Side-chain substitutions in a nanobody directed at a MIP18 family-like domain

The target is a MIP18 family-like domain-containing protein, possibly a single domain of it, with the sequence: MLEVLGNVYDPEIPIDIVNLGLIYGIDIKGGNVRITMTMTAPGCPASTQIAGESKILVEEIPGVENVEIEIVWDPPWDPSKMSDDAQQSMGIF

The starting binder is a nanobody of 121 residues: QVQLQESGGGLEQPGGSLRLSCATSGVASIDNVNGWYRQAPGKQRELVATFLSEDKIRYADFVEGRFTISRDNAKNTVYLQMNGLRPEDTAVYYCHAFVVDSRTGRLYDYWGQGTQVTVSS

The predicted pose of the binder on its target:
Amino acid sequence: MLEVLGNVYDPEIPIDIVNLGLIYGIDIKGGNVRITMTMTAPGCPASTQIAGESKILVEEIPGVENVEIEIVWDPPWDPSKMSDDAQQSMGIF
Amino acid sequence: QVQLQESGGGLEQPGGSLRLSCATSGVASIDNVNGWYRQAPGKQRELVATFLSEDKIRYADFVEGRFTISRDNAKNTVYLQMNGLRPEDTAVYYCHAFVVDSRTGRLYDYWGQGTQVTVSS
């Protein structure tokens, strides 16, 4: 699941959404997948692109029948949610 | 209200070509995720091609370079040029769009009514 989402990139920040810390939750029940995610800022214009690409890629996983995506802003995203590697590449310490 | 209307389907010979059109209306916001799915009898609906953004496109592997998606923003129309048609391309082709509801954050699918493409064997 997360391996597939690691192919989805933020168009403004050249880091995949997993390393950016945008994935808040994944709930899997049989063939039904529910993904809760956030964006780096409220009103991000790329939200449809990121959510849509995530749904398309996850739906390609064998056994997945339905994918629901919900974008939430609570808790707000901040740079501390990025992986250690992503923070180092952006110069965040 | 988002509305999607397909046209351009029909009957073709193997190796032939068709161009599908999807007229979109009711979009008040910029929506860059718009494309095509298909469903053959007894099979699940599957992605054919879609814009993910203004300059990002995804094609299904089975397309193998035979189909090209394009758009004309002045006409609010998305196209699918289908070349090298094969009998296995026979399906109902649906125009599709994803929209994120800014109030709820939920990603919604919007579908047209479909246009039949039949490739004789």

Residues are numbered sequentially along each chain, not by an antibody convention. The target site comprises a helical stretch from S47 to E60, strand residues R34, I69, E70 and I71, and loop residues Y9, P11 and W73. The nanobody's CDR1 and CDR2 loops approach the helix, while CDR3 spans helix and strand. All structures and binding outcomes here are predictions from modelled interfaces, not measurements.

(1) The first candidate combines F98L and G105D in CDR3, and its interaction with the target is predicted to be strengthened. L98 lies against target G52, K55 and I56, as the phenylalanine did. D105 keeps the glycine's backbone hydrogen bond to target I71, while its side chain packs on I71 and hydrogen-bonds to W73. Binder V100 also gains a backbone hydrogen bond to target T48, and binder R106 meets target E70. The added contacts plausibly help, although neither substitution can be credited alone. This candidate becomes the working design.

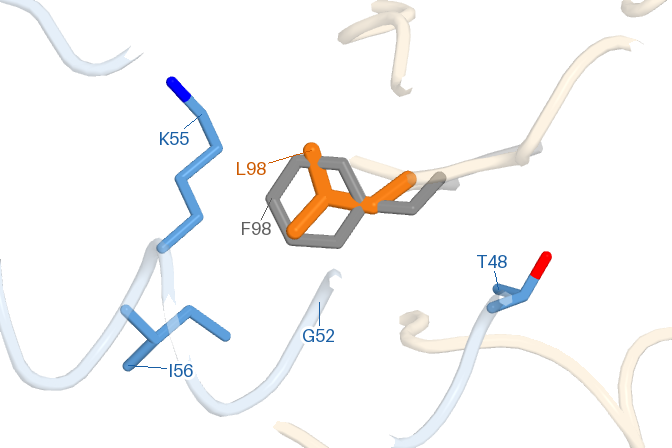
F98L beside target T48, G52, K55 and I56, with the old side chain gray, the new one orange and target residues blue. Dashes in these pictures mark polar contacts in a single prediction; only those that persist from model to model count as bonds in the text.

(2) If L52Y in CDR2 and R106Y in CDR3 are made, binding is likely to be comparable. Y52 adds target Q49 to the leucine's contacts with E53 and I56. Y106 still rests on target E70 and now hydrogen-bonds to both E70 and R34. However, binder S53 loses target Q49, and binder R58 loses target L57 and its salt bridge to E60. Gains and losses may cancel, and the working design stands.

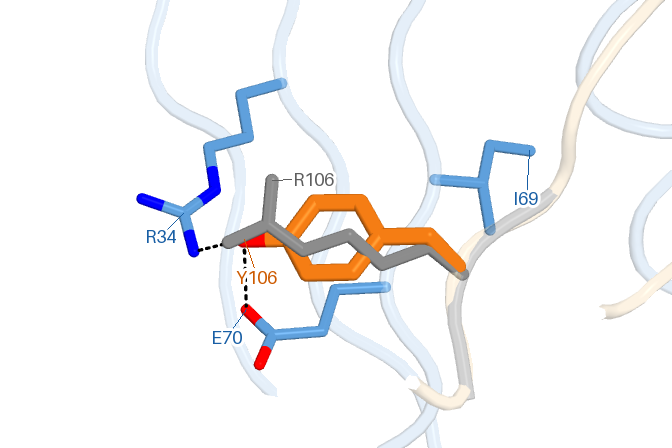
R106Y with target R34, I69 and E70.

(3) Pairing S53T in CDR2 with L107H in CDR3 is predicted to leave the binder far less able to bind. Previously, S53 touched target Q49, while L107 packed on target A51, G52, K55 and I69 and hydrogen-bonded to I69 backbone to backbone. The candidate cannot be placed reliably, so its contacts are unknown. A polar histidine may suit the leucine's largely nonpolar seat poorly, but the threonine is not excluded as a cause. Both are discarded.

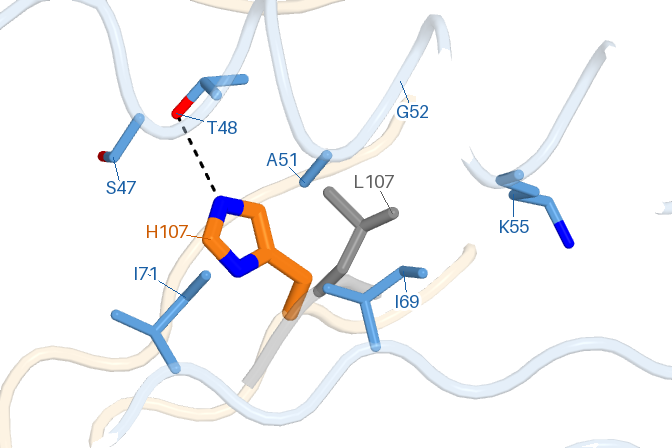
L107H near target A51, G52, K55 and I69.

(4) With K56R alone in CDR2, predicted binding is preserved. Arginine retains the lysine's salt bridge to target E53, though not its packing against that residue. Either positive side chain appears adequate here, and the working design keeps lysine.

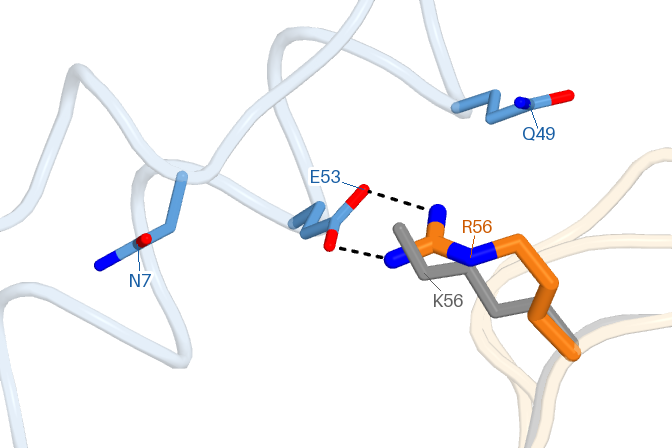
K56R with target N7, Q49 and E53.

(5) Against the working design, N32Q in CDR1 together with K56R raises predicted affinity. N32 had no stable contact, whereas the longer Q32 just grazes target T48. R56 again pairs with target E53, and binder T50 now packs on target I56. Since K56R alone was neutral, the gain probably comes from N32Q or from the combination, though such modest contacts explain it only partly. Both substitutions are carried forward.

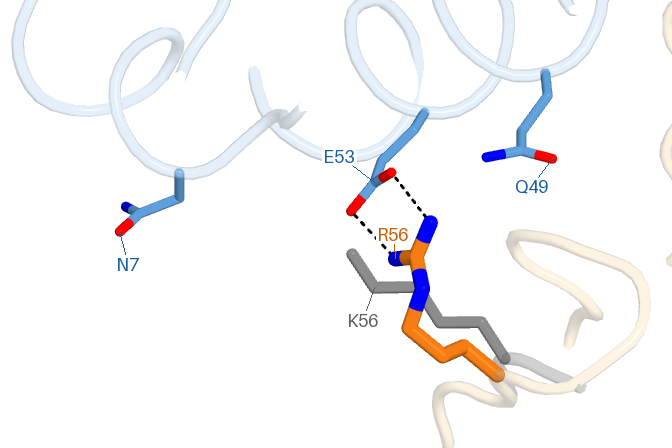
K56R, in the candidate that also carries N32Q, near target N7, Q49 and E53.

(6) The candidate bearing V100I in CDR3 is predicted to perform like the working design. Valine packed on target T48 and I71, with a backbone hydrogen bond to T48, while isoleucine packs only on S47 and T48. Binder D105 also loses its hydrogen bond to target W73, and binder L107 its contact with target G52. The extra carbon seems to be accommodated without benefit, so valine stays.

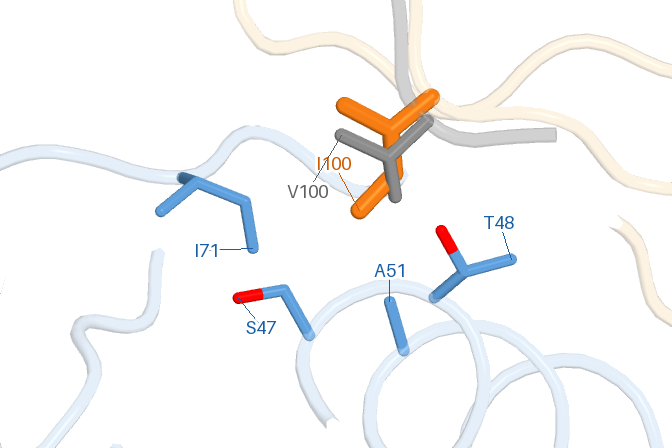
V100I among target S47, T48, A51 and I71.

(7) With R58N in CDR2 and R106T in CDR3, the modelled interaction is greatly weakened. The arginines formed salt bridges to target E60 and E70, respectively. The shorter, neutral N58 only brushes target I56 and E60, and T106 makes no lasting contact. Binder D105 gains packing on target W73, but binder L107 loses its backbone hydrogen bond to target I69. Removing two charge pairs and loosening the attachment to the strand could together account for the decline. Neither substitution is kept.

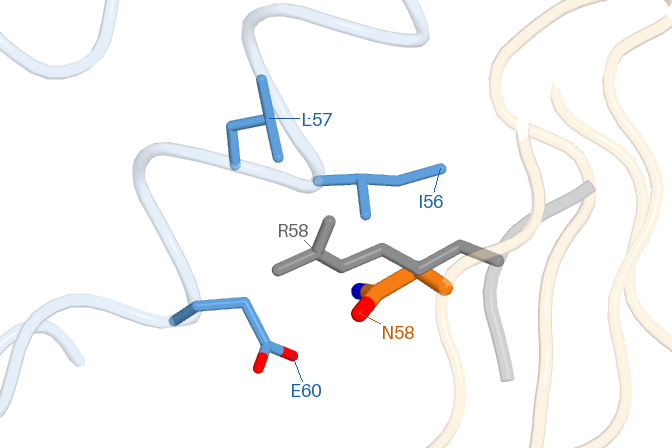
R58N with target I56, L57 and E60.

(8) If R56Y is made in CDR2, binding is likely to be poorer. The salt bridge to target E53 disappears, and tyrosine finds no stable partner in its place. Given that lysine and arginine are interchangeable here, positive charge appears to be what this position contributes. R56 is retained.

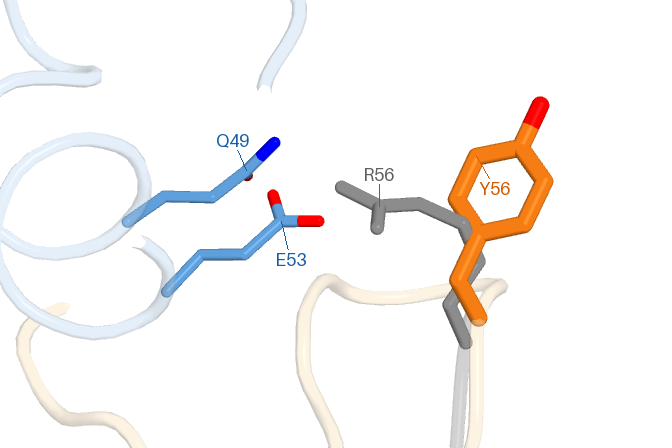
R56Y near target Q49 and E53.

(9) S53V in CDR2 is predicted to leave the binder better able to bind. Serine touched only target Q49, whereas valine packs on P11, Q49, I50 and E53 and makes a backbone hydrogen bond to target E53. Binder V33 and E54 gain contacts with target Q49, and E54 also reaches P11, although binder L107 loses target G52. A compact hydrophobic side chain seems to fill the space between the target's loop and helix, seating its neighbours more closely. V53 enters the working design.

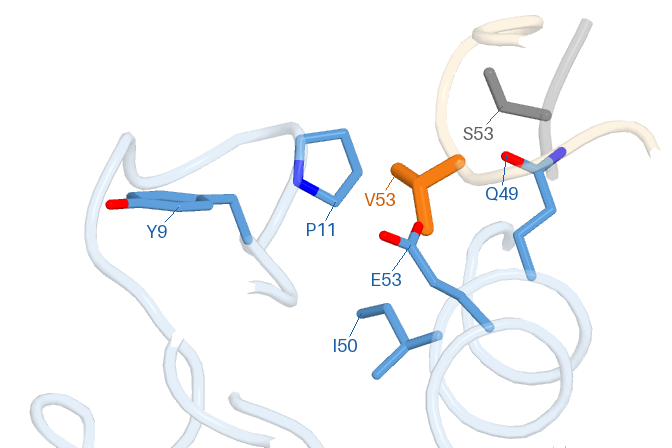
S53V among target Y9, P11, Q49, I50 and E53.

(10) With R58K in CDR2 and D105F in CDR3, computed binding is preserved. K58 keeps the salt bridge to target E60 but gives up the arginine's packing on L57 and E60. F105 maintains the backbone hydrogen bond and packing with target I71, and lies against W73 instead of hydrogen-bonding to it. This suggests that position 58 chiefly supplies charge and that position 105 accepts quite different side chains. The working design is unchanged.

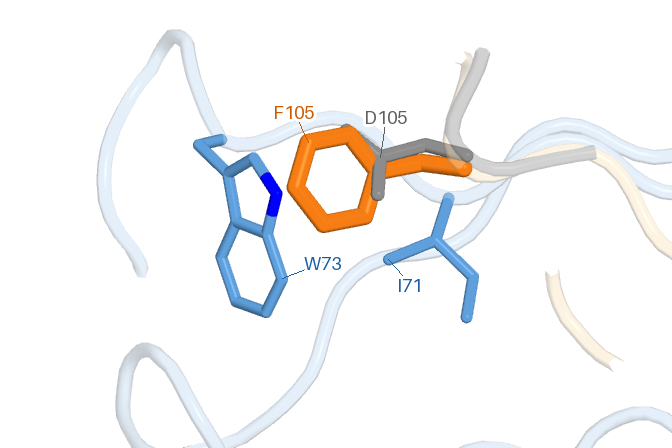
D105F beside target I71 and W73.

(11) Relative to the working design, T50M in CDR2 lowers predicted affinity. Methionine packs on target I56 as threonine did, but binder E54 loses its backbone hydrogen bond to target Q49. The longer side chain may nudge the loop out of position while gaining no new partner. Threonine stays.

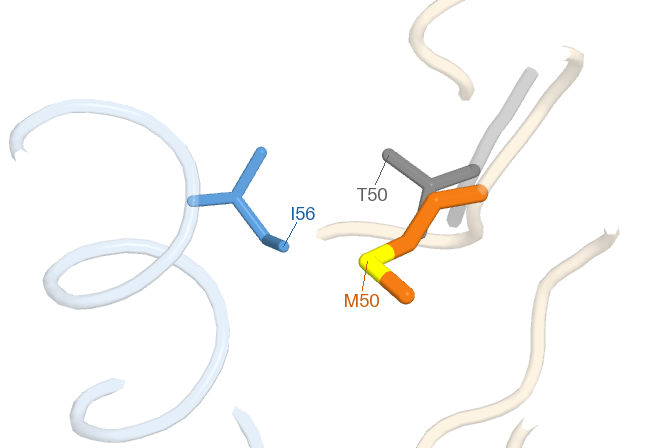
T50M next to target I56.

(12) The candidate with V53K in CDR2 and V100Y in CDR3 is predicted to fall far short of the working design. K53 retains only target Q49, losing P11, I50 and E53, and binder E54 loses its hold on target P11 and Q49. Y100 adds target S47 to the valine's contacts with T48 and I71. Binder R106 gains a salt bridge to target E68 but stops packing on E70. The lost contacts point to lysine as a poor fit for the hydrophobic site, though the bulky tyrosine may contribute. Both are set aside.

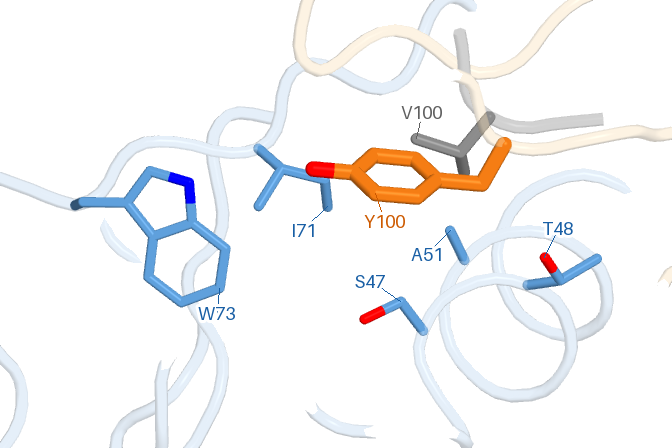
V100Y with target S47, T48, A51, I71 and W73.

(13) With F51L in CDR2, the predicted interaction is much weaker. Phenylalanine only skimmed target I56, and leucine makes no persistent contact, a difference that hardly explains so large an effect. Elsewhere, binder L107 regains target G52, but binder V53 loses target P11 and I50, and binder V33 loses Q49. The aromatic ring may therefore support the binding loops from within the nanobody. F51 is retained.

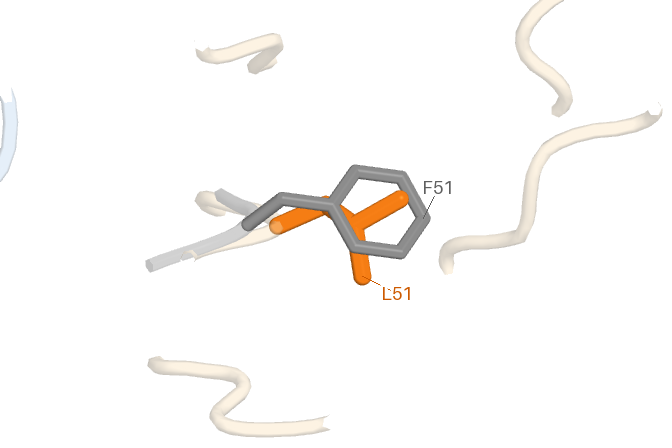
F51L, with no target residue near enough to be drawn.

(14) If V33H in CDR1 and R106Y in CDR3 are made, binding is likely to be far poorer. Valine packed on target T48 and Q49, whereas H33 contacts Q49 and G52 and hydrogen-bonds to the backbone of target E53. Y106 trades the salt bridge to target E70 for a hydrogen bond and removes a positive charge from beside target R34. Binder D31 and Q32 gain backbone hydrogen bonds to the target, but binder T50 loses target I56 and binder E54 its bond to Q49. Because R106Y was tolerated in candidate 2, albeit in another background, suspicion falls on the larger histidine displacing CDR2. Neither is adopted.

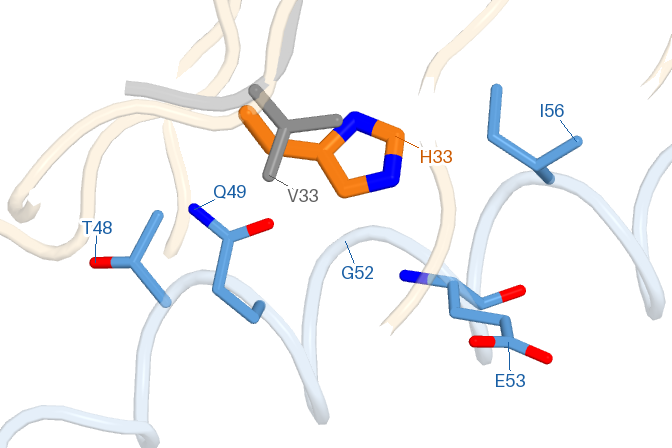
V33H among target T48, Q49, G52, E53 and I56.

(15) L98E with D109S, both in CDR3, is predicted to leave the binder much less able to bind. E98 forms a salt bridge to target K55 and still touches G52, but loses the leucine's contact with I56. S109 reduces the aspartate's salt bridge with K55 to a hydrogen bond, while binder L107 gains target G52. The charge pair has effectively moved to a site previously filled by hydrophobic side chains, where the cost of burying a carboxylate may outweigh it. The two effects cannot be separated, and both substitutions are dropped.

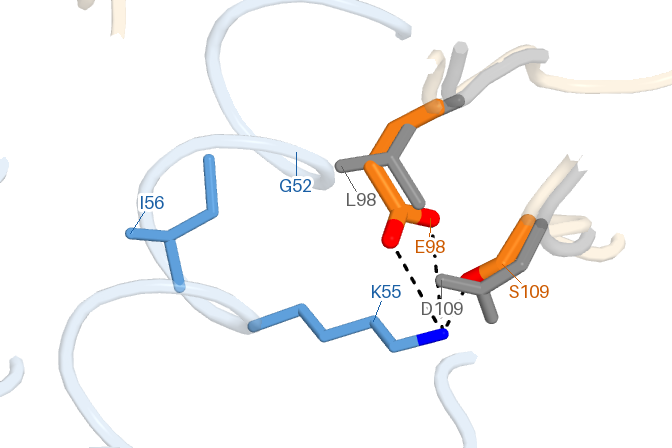
L98E and D109S with target G52, K55 and I56.

(16) With L107Q and D109Y in CDR3, predicted binding is sharply diminished. L107 had packed on target A51, K55 and I69, with a backbone hydrogen bond to I69, and D109 had paired with K55. No dependable binding pose emerges, so new contacts cannot be described. As in candidate 3, a polar residue replaces L107, which suggests a need for hydrophobic packing there, although the loss of D109's charge may also matter. The working design stands.

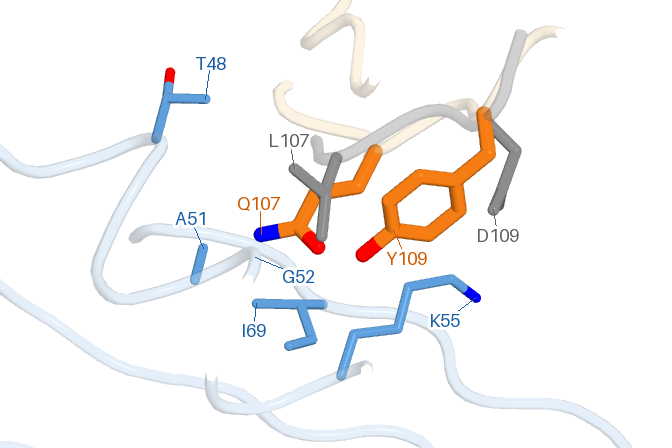
L107Q and D109Y, laid onto the earlier design's pose, near target T48, A51, G52, K55 and I69.

The best design overall is candidate 9, which carries N32Q, S53V, K56R, F98L and G105D. Its interface is modelled with confidence, and it is predicted to bind far better than the starting nanobody. Its sequence is: QVQLQESGGGLEQPGGSLRLSCATSGVASIDQVNGWYRQAPGKQRELVATFLVEDRIRYADFVEGRFTISRDNAKNTVYLQMNGLRPEDTAVYYCHALVVDSRTDRLYDYWGQGTQVTVSS

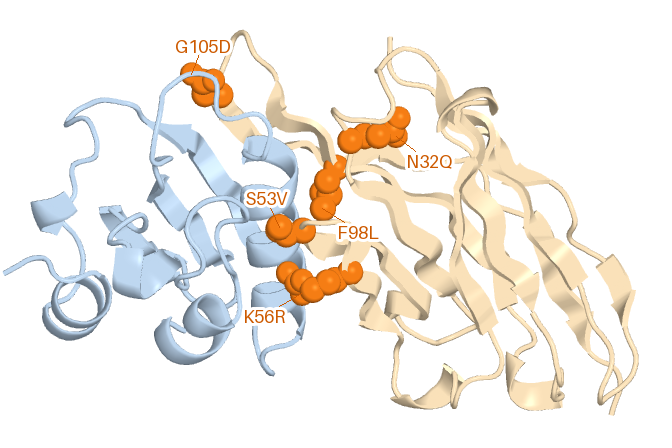
The whole final complex, with the target pale blue, the binder pale orange and side chains that differ from the start shown as orange spheres.

For this target, the predictions favor hydrophobic packing along the helix, bordered by complementary charges. The clearest single gain comes from valine at binder position 53, against target P11, Q49 and I50. Binder V33, L98, V100 and L107 cover the helix from target T48 to I56, while the backbones of binder residues 105 and 107 bond to the target strand at I71 and I69. Positive side chains are favored at binder positions 56 and 58, facing target E53 and E60, and the best design also pairs binder R106 with target E70 and binder D109 with target K55. Binder position 105 tolerates aspartate or phenylalanine, and position 100 valine or isoleucine.

The predictions disfavor replacing binder T50 with methionine, F51 with leucine or R56 with tyrosine. With less certainty, since the evidence comes from paired substitutions, they also argue against histidine at binder position 33, lysine at 53, polar or charged residues at 98 and 107, and short neutral residues in place of the arginines at 58 and 106.